The target is the HicB family antitoxin of a toxin-antitoxin system.

Target sequence: MTTAKKAERTLQQVKMPDDLHRAIKMKAVQDDVLMQEVFDEAMKKLIADRKTKKIQYLASPREGKSRSFWLRDSILTEVQSAAEQDDVPVNRVEYTALVRFFE

Starting nanobody binder, numbered sequentially along its chain: QVQLVESGGGLVQPGGSLRLSCAASGFDFRDHNMYWVRQPPGKGLEWVSGILVILRITIYADSVEGRFTIIRDNDKKMVYLQMTSLKTEDTAVYYCAKGKLFDDLGPSSYEGQGTQVTVSS

The predicted pose of the binder on its target:
Amino acid sequence: MTTAKKAERTLQQVKMPDDLHRAIKMKAVQDDVLMQEVFDEAMKKLIADRKTKKIQYLASPREGKSRSFWLRDSILTEVQSAAEQDDVPVNRVEYTALVRFFE
Amino acid sequence: QVQLVESGGGLVQPGGSLRLSCAASGFDFRDHNMYWVRQPPGKGLEWVSGILVILRITIYADSVEGRFTIIRDNDKKMVYLQMTSLKTEDTAVYYCAKGKLFDDLGPSSYEGQGTQVTVSS
């Protein structure tokens, strides 16, 4: 018999420069939260901004590594909707959100 | 007083190259993000490229990735935009700007008169 629990978060992979990844880590330490919570907040800010502004999406970075973050499912749903409506890949929305957050 | 003076524009054929320059003065150059934005004929301003100080990264609009390179020289207080593989769609007045790009992209973000780039056969 297996007890299944509904997943609260889904794994996201985003290519990013090392300095952006470090900024996420530093913010998490400064705020005494997990890096996944910083990732959540960056996505939420982009979604909120998108309600009043047209988002200009960034090209994928020329250099960097794929980094993994567990994103809250409710937020991912909104990110996926934005990506579909704006005709861009989800990971491009996520990268843009992170750069905007840390600008 | 802040001054940003763009130069290096001109008429070029598709596939050609240009290098734009921006001479900056009147502020602490090393501490400010620097950007290139452009205004195509009859259209609004659109963002092209930036150098972010805090993150220490360069960023590009999707339409110019792989073709344009932004360069900063802190000693000379210069920003450059090296453009290659130019397309007719790159025709615009190019402006250099300082400050935060994503908070406000309005005309008050720019101080110079811009430099015209025309890509035509």

All structures and binding outcomes here are computational predictions, and none has been measured.

## Design 1: Three neighbors

Is binding impaired by mutating the binder from L to I at position 55, R to D at 56 and I to V at 57? No, it's predicted to be roughly preserved, and the start remains the running best.

I55 keeps touching target F102 and trades target L20 for A23, while V57 still rests on target P17. D56 replaces a salt bridge to target D19 with a like-charge pairing, though removing arginine from beside target R22 may compensate.

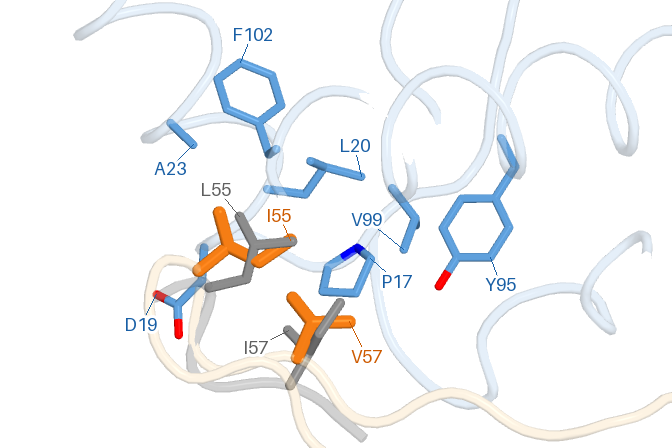
L to I at 55 and I to V at 57, with old side chains gray, new ones orange, and target residues including P17, L20 and F102 blue. Only one of the repeated predictions is pictured each time, with dashes for its possible hydrogen bonds; the text counts only contacts that most of the models share.

## Design 2: Leucines to glutamines

How does mutating L to Q at positions 55 and 101 change affinity? It's expected to fall sharply, and no reliable bound arrangement emerges.

In the running best, L55 lies against target L20 and F102, a greasy patch that probably suits polar glutamine poorly. Binder L101 makes a backbone hydrogen bond to target E103, and its replacement may also contribute.

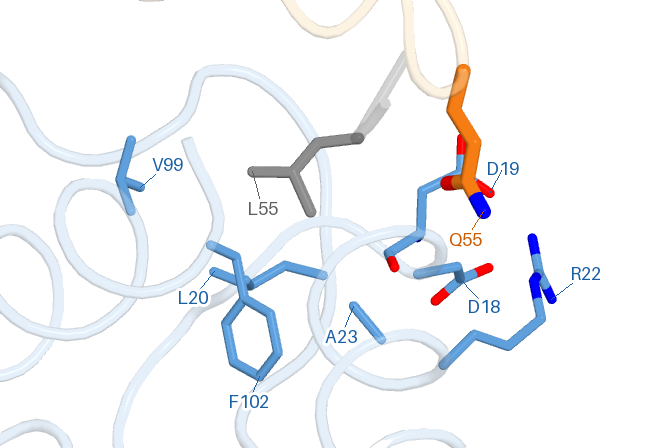
L to Q at 55, overlaid on the earlier pose near target L20 and F102.

## Design 3: Rings and an amide

Is R to H at position 56, with I to W at 57 and K to N at 100, an upgrade or a downgrade for binding? A large predicted downgrade.

The binder can no longer be placed with confidence. Histidine probably forfeits the salt bridge to target D19, and tryptophan may crowd target P17. The original K100 only grazes target E103.

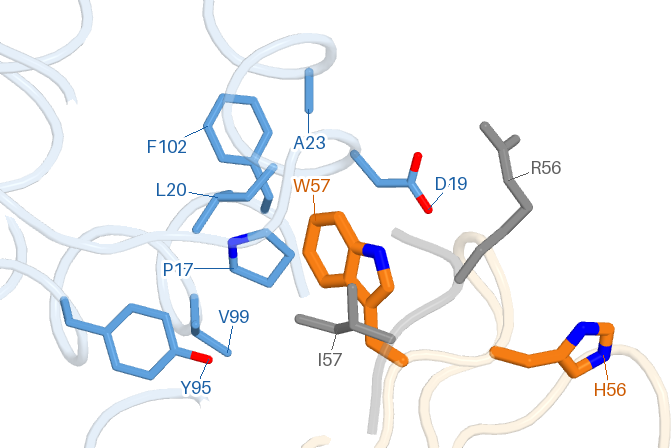
I to W at 57 and R to H at 56, near target P17 and D19.

## Design 4: One larger, one smaller

Do L to Y at position 52 and L to G at 55 tend to improve or spoil binding? They spoil it badly in the prediction, leaving no trustworthy pose.

Glycine has no side chain to offer target L20 and F102. Tyrosine adds bulk where binder L52 just brushes target V99 and E103. Either could be responsible.

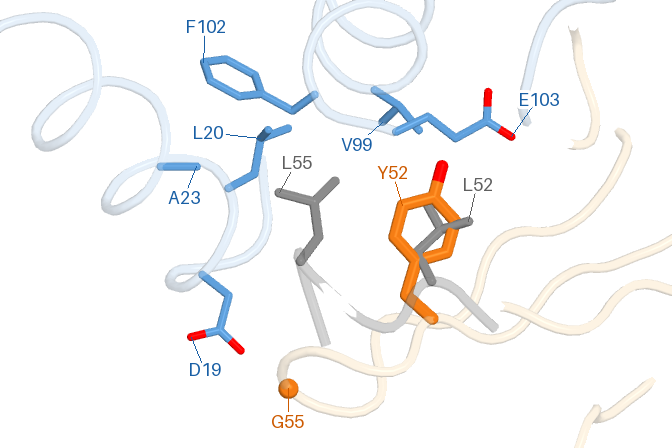
L to G at 55 and L to Y at 52, overlaid on the earlier pose near target L20, V99 and F102.

## Design 5: Positions 32 and 54

What is the impact of H to E at position 32 and I to L at 54? Positive for predicted binding, so this becomes the running best and both mutations carry forward.

Position 32 has no stable target contact before or after. L54 adds a light touch on target E103 to the one on F102, and binder I57 now reaches target V99. The loop may settle more snugly, but the contacts explain little.

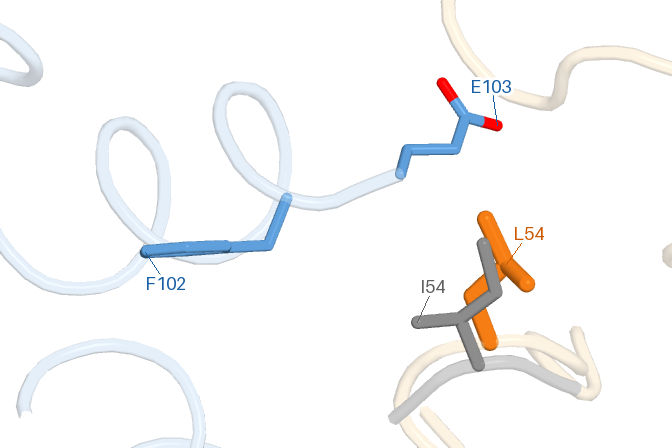
I to L at 54, beside target F102 and E103.

## Design 6: Histidine, valine and asparagine

Do L to H at position 52, L to V at 55 and R to N at 56 weaken or strengthen the association? They're predicted to strengthen it, and all three carry forward in the new running best.

Where leucine made only glancing contact, H52 presses against target V99 and F102 and hydrogen bonds to the V99 backbone. V55 gives up target V99 but keeps L20 and F102. N56 hydrogen bonds to target D19 and removes a positive charge near target R22. Better polar pairing plausibly outweighs the loss of binder D62's contact with target A59, though no mutation can claim the gain alone.

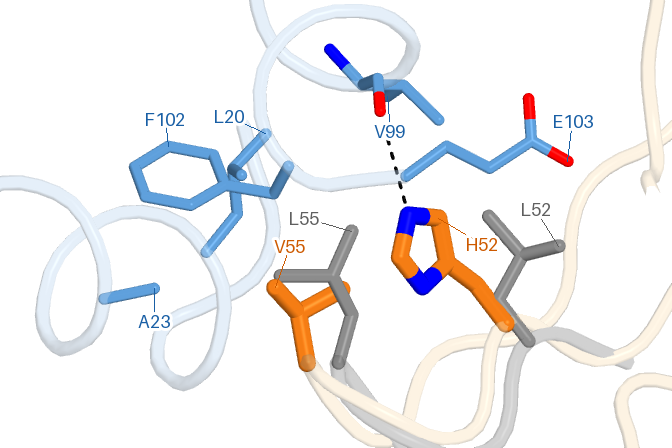
L to V at 55 and L to H at 52, near target L20, V99 and F102.

## Design 7: Aliphatic swaps

Is binding impaired by I to V at position 59 and L to I at 101? Yes, severely, according to the prediction.

V59 still meets target L58 and V99, I101 keeps the backbone hydrogen bond to target E103, and binder H52 even gains contact with that glutamate. These contacts don't account for the drop.

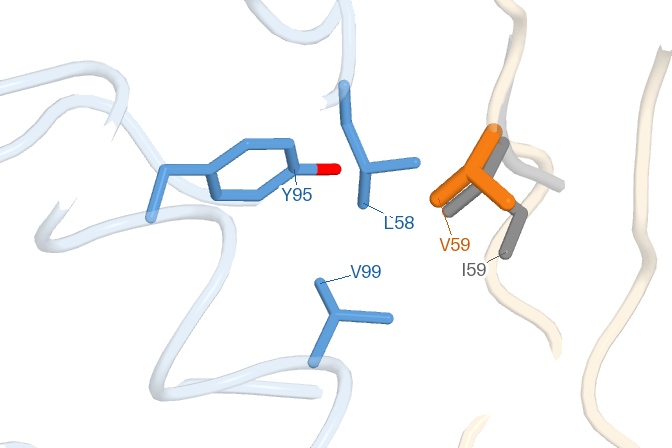
I to V at 59, near target L58, Y95 and V99.

## Design 8: Two charges and a valine

How do N to D at position 33, L to K at 101 and F to V at 102 change affinity? Computed affinity drops steeply, and the pose becomes uncertain.

In the running best, the binder's F102 spans target L58, V99, R100 and E103, a surface valine is probably too small to cover. D33 could also repel target E103, to which binder position 101 normally hydrogen bonds.

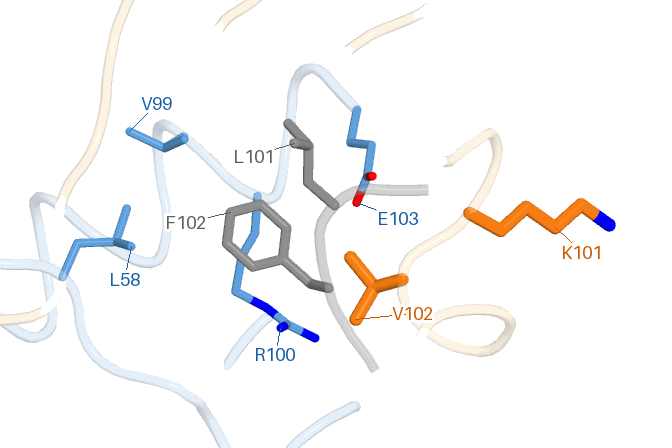
F to V at 102 and L to K at 101, overlaid on the earlier pose near target L58, V99 and E103.

## Design 9: A more negative loop

Is K to N at position 100 with L to E at 101 an upgrade or a downgrade? A major downgrade in predicted binding, with no dependable pose.

Both original residues sit by target E103, K100 loosely and L101 through a backbone hydrogen bond. Removing a positive charge and adding a negative one there probably creates repulsion.

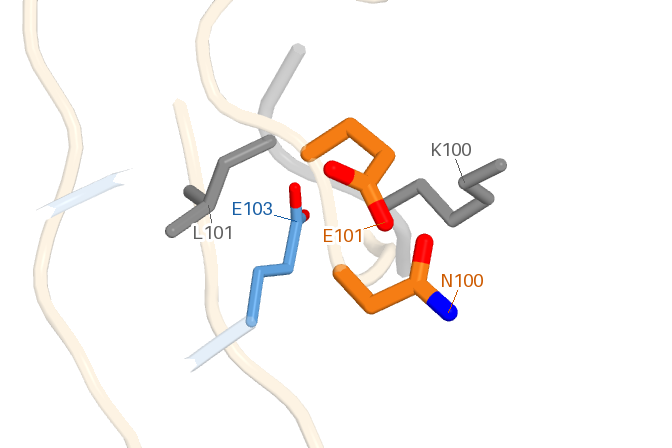
L to E at 101 and K to N at 100, overlaid on the earlier pose beside target E103.

## Design 10: Histidine and methionine

Would N to H at position 56 and F to M at 102 improve or spoil binding? They're expected to spoil it greatly, and the binder finds no convincing placement.

Histidine may miss asparagine's hydrogen bond to target D19. Methionine is hydrophobic, but lacks the flat ring that lay against target L58 and V99.

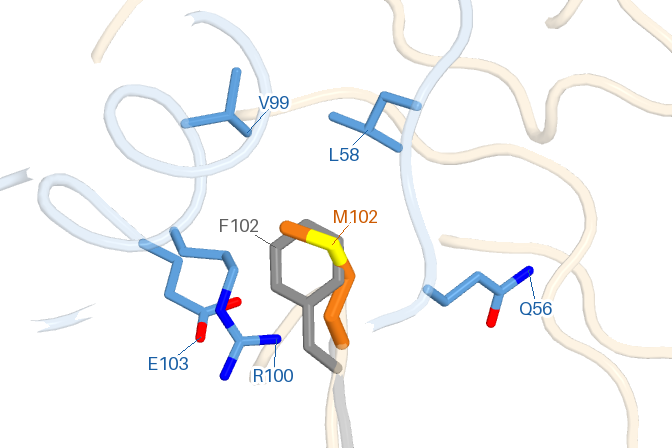
F to M at 102, near target L58, V99 and R100.

## Design 11: Redistributing bulk

How would you describe the impact of I to V at position 57 and I to F at 59? Strongly negative for modelled binding.

V57 keeps target P17 but loses V99, while F59 retains target L58 and V99. Binder H52 moves its hydrogen bond from the backbone of target V99 to that of E103. Since V57 is tolerated in design 1, the larger F59 may be nudging its neighbors aside.

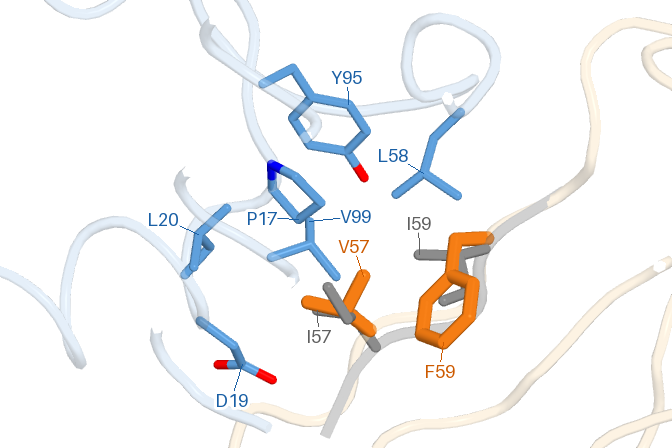
I to V at 57 and I to F at 59, near target P17, L58 and V99.

## Design 12: Moving the aromatics

Do L to Y at position 54, V to W at 55 and F to L at 102 weaken or strengthen the association? The computed association is far weaker, and its geometry is unclear.

Tyrosine and tryptophan may crowd the patch around target L20 and F102. Leucine probably covers less of target L58, V99, R100 and E103 than the ring it replaces.

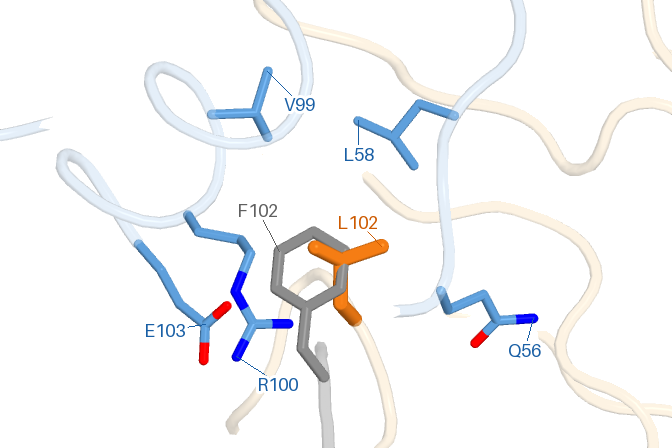
F to L at 102, near target L58, V99 and E103.

## Design 13: A pair of tryptophans

Is binding impaired by H to W at position 52, G to N at 99 and F to W at 102? Yes, the predicted loss is large.

W52 lacks histidine's hydrogen bond to the target V99 backbone, W102 loses target E103, and binder N99 makes no lasting contact. A hydrogen bond gained between binder Y35 and target E103 apparently cannot compensate.

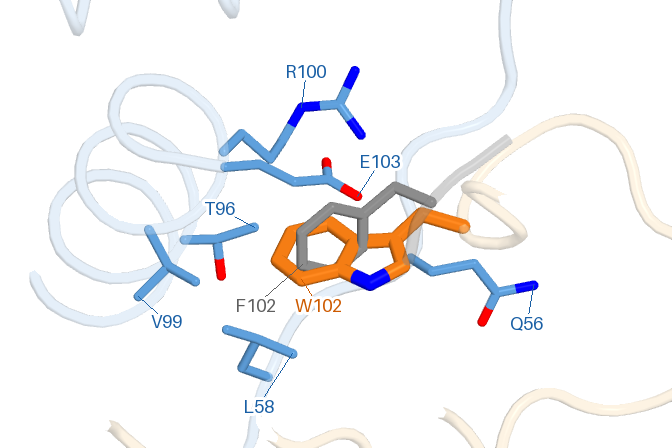
F to W at 102, near target L58, V99 and R100.

## Design 14: Revisiting starting residues

How do H to L at position 52, L to I at 54 and V to L at 55 change affinity? They're predicted to lower it.

L52 merely skims target V99, I54 loses a faint contact with target F102, and L55 keeps target L20 and F102. Although binder W47 gains a backbone hydrogen bond to target Q56, losing histidine's hydrogen bond and packing probably costs more.

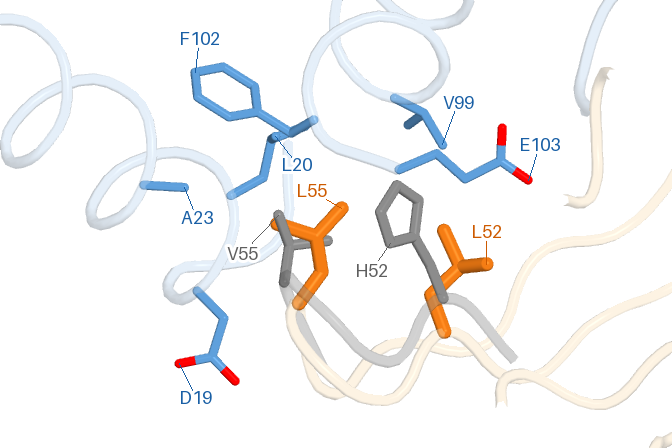
V to L at 55 and H to L at 52, near target L20, V99 and F102.

## Design 15: A ring and a charge reversal

Is N to F at position 56 with K to E at 100 an upgrade or a downgrade? A steep downgrade in computed binding, without a credible pose.

Phenylalanine's side chain cannot hydrogen bond to target D19, and E100 would put a negative charge close to target E103.

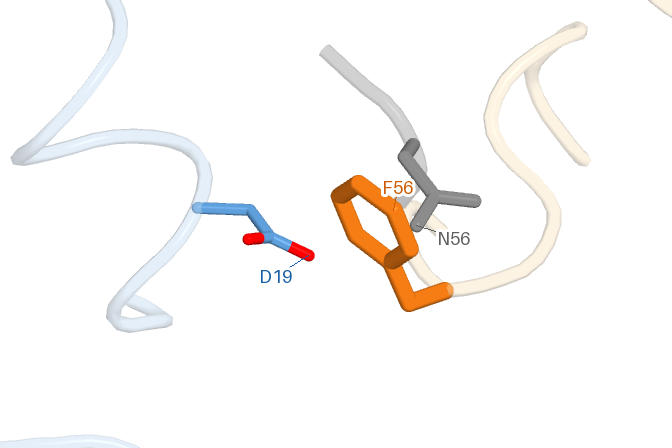
N to F at 56, overlaid on the earlier pose beside target D19.

## Design 16: Acids and amides

Do L to N at position 54, N to D at 56 and D to N at 103 improve or spoil binding? Predicted binding suffers heavily, and the binder's placement is unresolved.

Binder D103 forms salt bridges with target K53 and R100, which neutral asparagine cannot do. N54 replaces a light contact with target F102. D56 would face target D19, though design 1 tolerates that pairing.

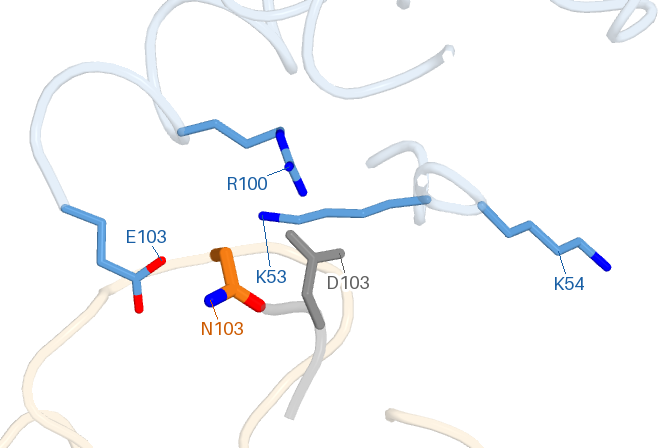
D to N at 103, overlaid on the earlier pose near target K53 and R100.

## Design 17: Adjacent glutamines

What impact do F to Q at position 102 and D to Q at 103 have on binding? A very negative one, the prediction says.

Q102 makes backbone hydrogen bonds to target R100 and E103 but abandons the hydrophobic L58 and V99. Q103 loses the salt bridges to target K53 and R100, and binder I57 slips off target V99. Lost packing and lost charge pairing probably both matter.

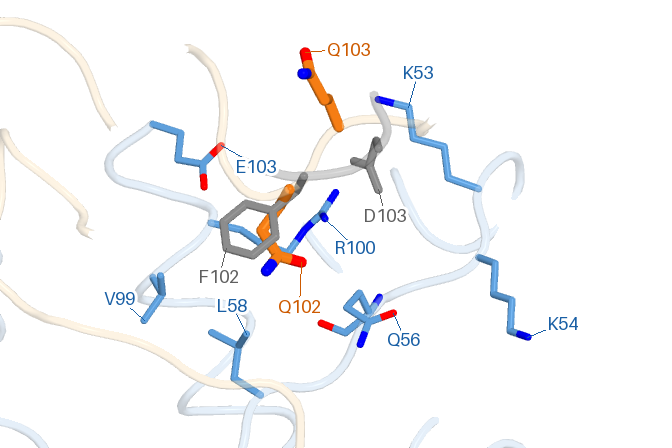
F to Q at 102 and D to Q at 103, near target K53, L58 and R100.

## Design 18: Positions 54, 56 and 100

Do L to F at position 54, N to I at 56 and K to H at 100 weaken or strengthen the association? They greatly weaken it in the model.

The binder shifts, bringing F54 onto target D19, L20 and A23, and I56 onto target P17. H100 hydrogen bonds to target E103, and binder D104 pairs with target R100. These gains apparently can't replace the hydrogen bonds to target D19 and V99, or binder W47's contact with target Q56 and L58.

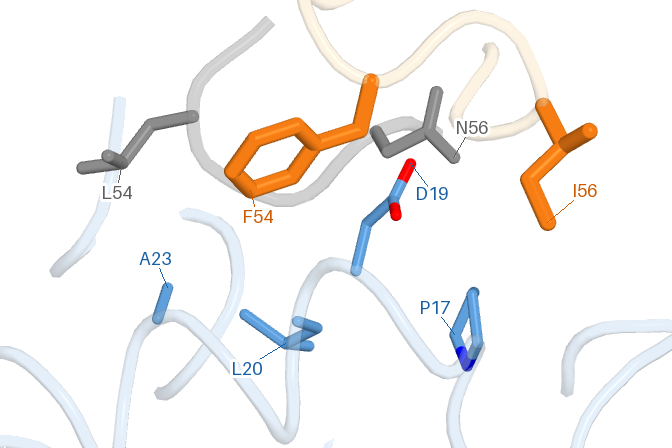
L to F at 54 and N to I at 56 near target P17, D19, L20 and A23, with the old binder overlaid on the new pose.

## What the predictions favor

Design 6 is the best overall, with far better predicted binding than the start and a moderately confident interface. It carries H to E at position 32, L to H at 52, I to L at 54, L to V at 55 and R to N at 56.

Final sequence: QVQLVESGGGLVQPGGSLRLSCAASGFDFRDENMYWVRQPPGKGLEWVSGIHVLVNITIYADSVEGRFTIIRDNDKKMVYLQMTSLKTEDTAVYYCAKGKLFDDLGPSSYEGQGTQVTVSS

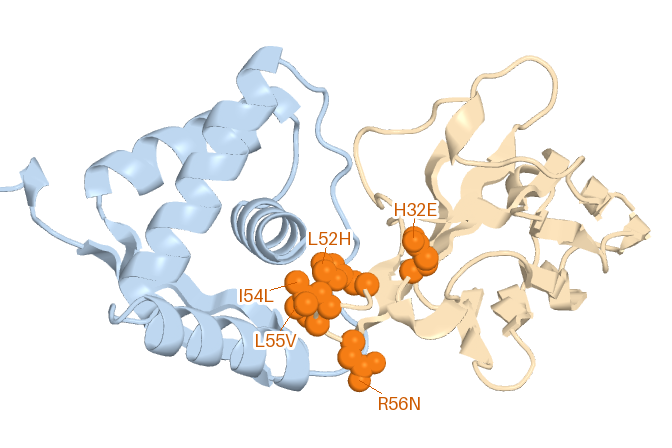
The whole final complex, with the target pale blue, the binder pale orange and side chains that differ from the start as orange spheres.

Because every design combines mutations, preferences at single positions are inferences. The predictions favor modest aliphatic side chains at binder positions 55, 57 and 59, covering target P17, L20, L58, V99 and F102. Binder W47 and a phenylalanine at binder position 102 extend that hydrophobic contact around target L58.

Around this core, they favor matched polar groups: histidine at 52 for the target V99 backbone, asparagine at 56 for target D19, and aspartate at 103 for target K53 and R100. Binder D62 and E65 pair with target R92 and R62, while binder Y60 and L101 make backbone hydrogen bonds to target A59 and E103.

They disfavor combinations that add large rings between binder positions 52 and 59, strip the hydrophobic side chain from 55, put acids near target E103, or replace binder F102 or D103. Binder I59 and L101 are also best kept, since even conservative changes to the pair sharply reduce predicted binding.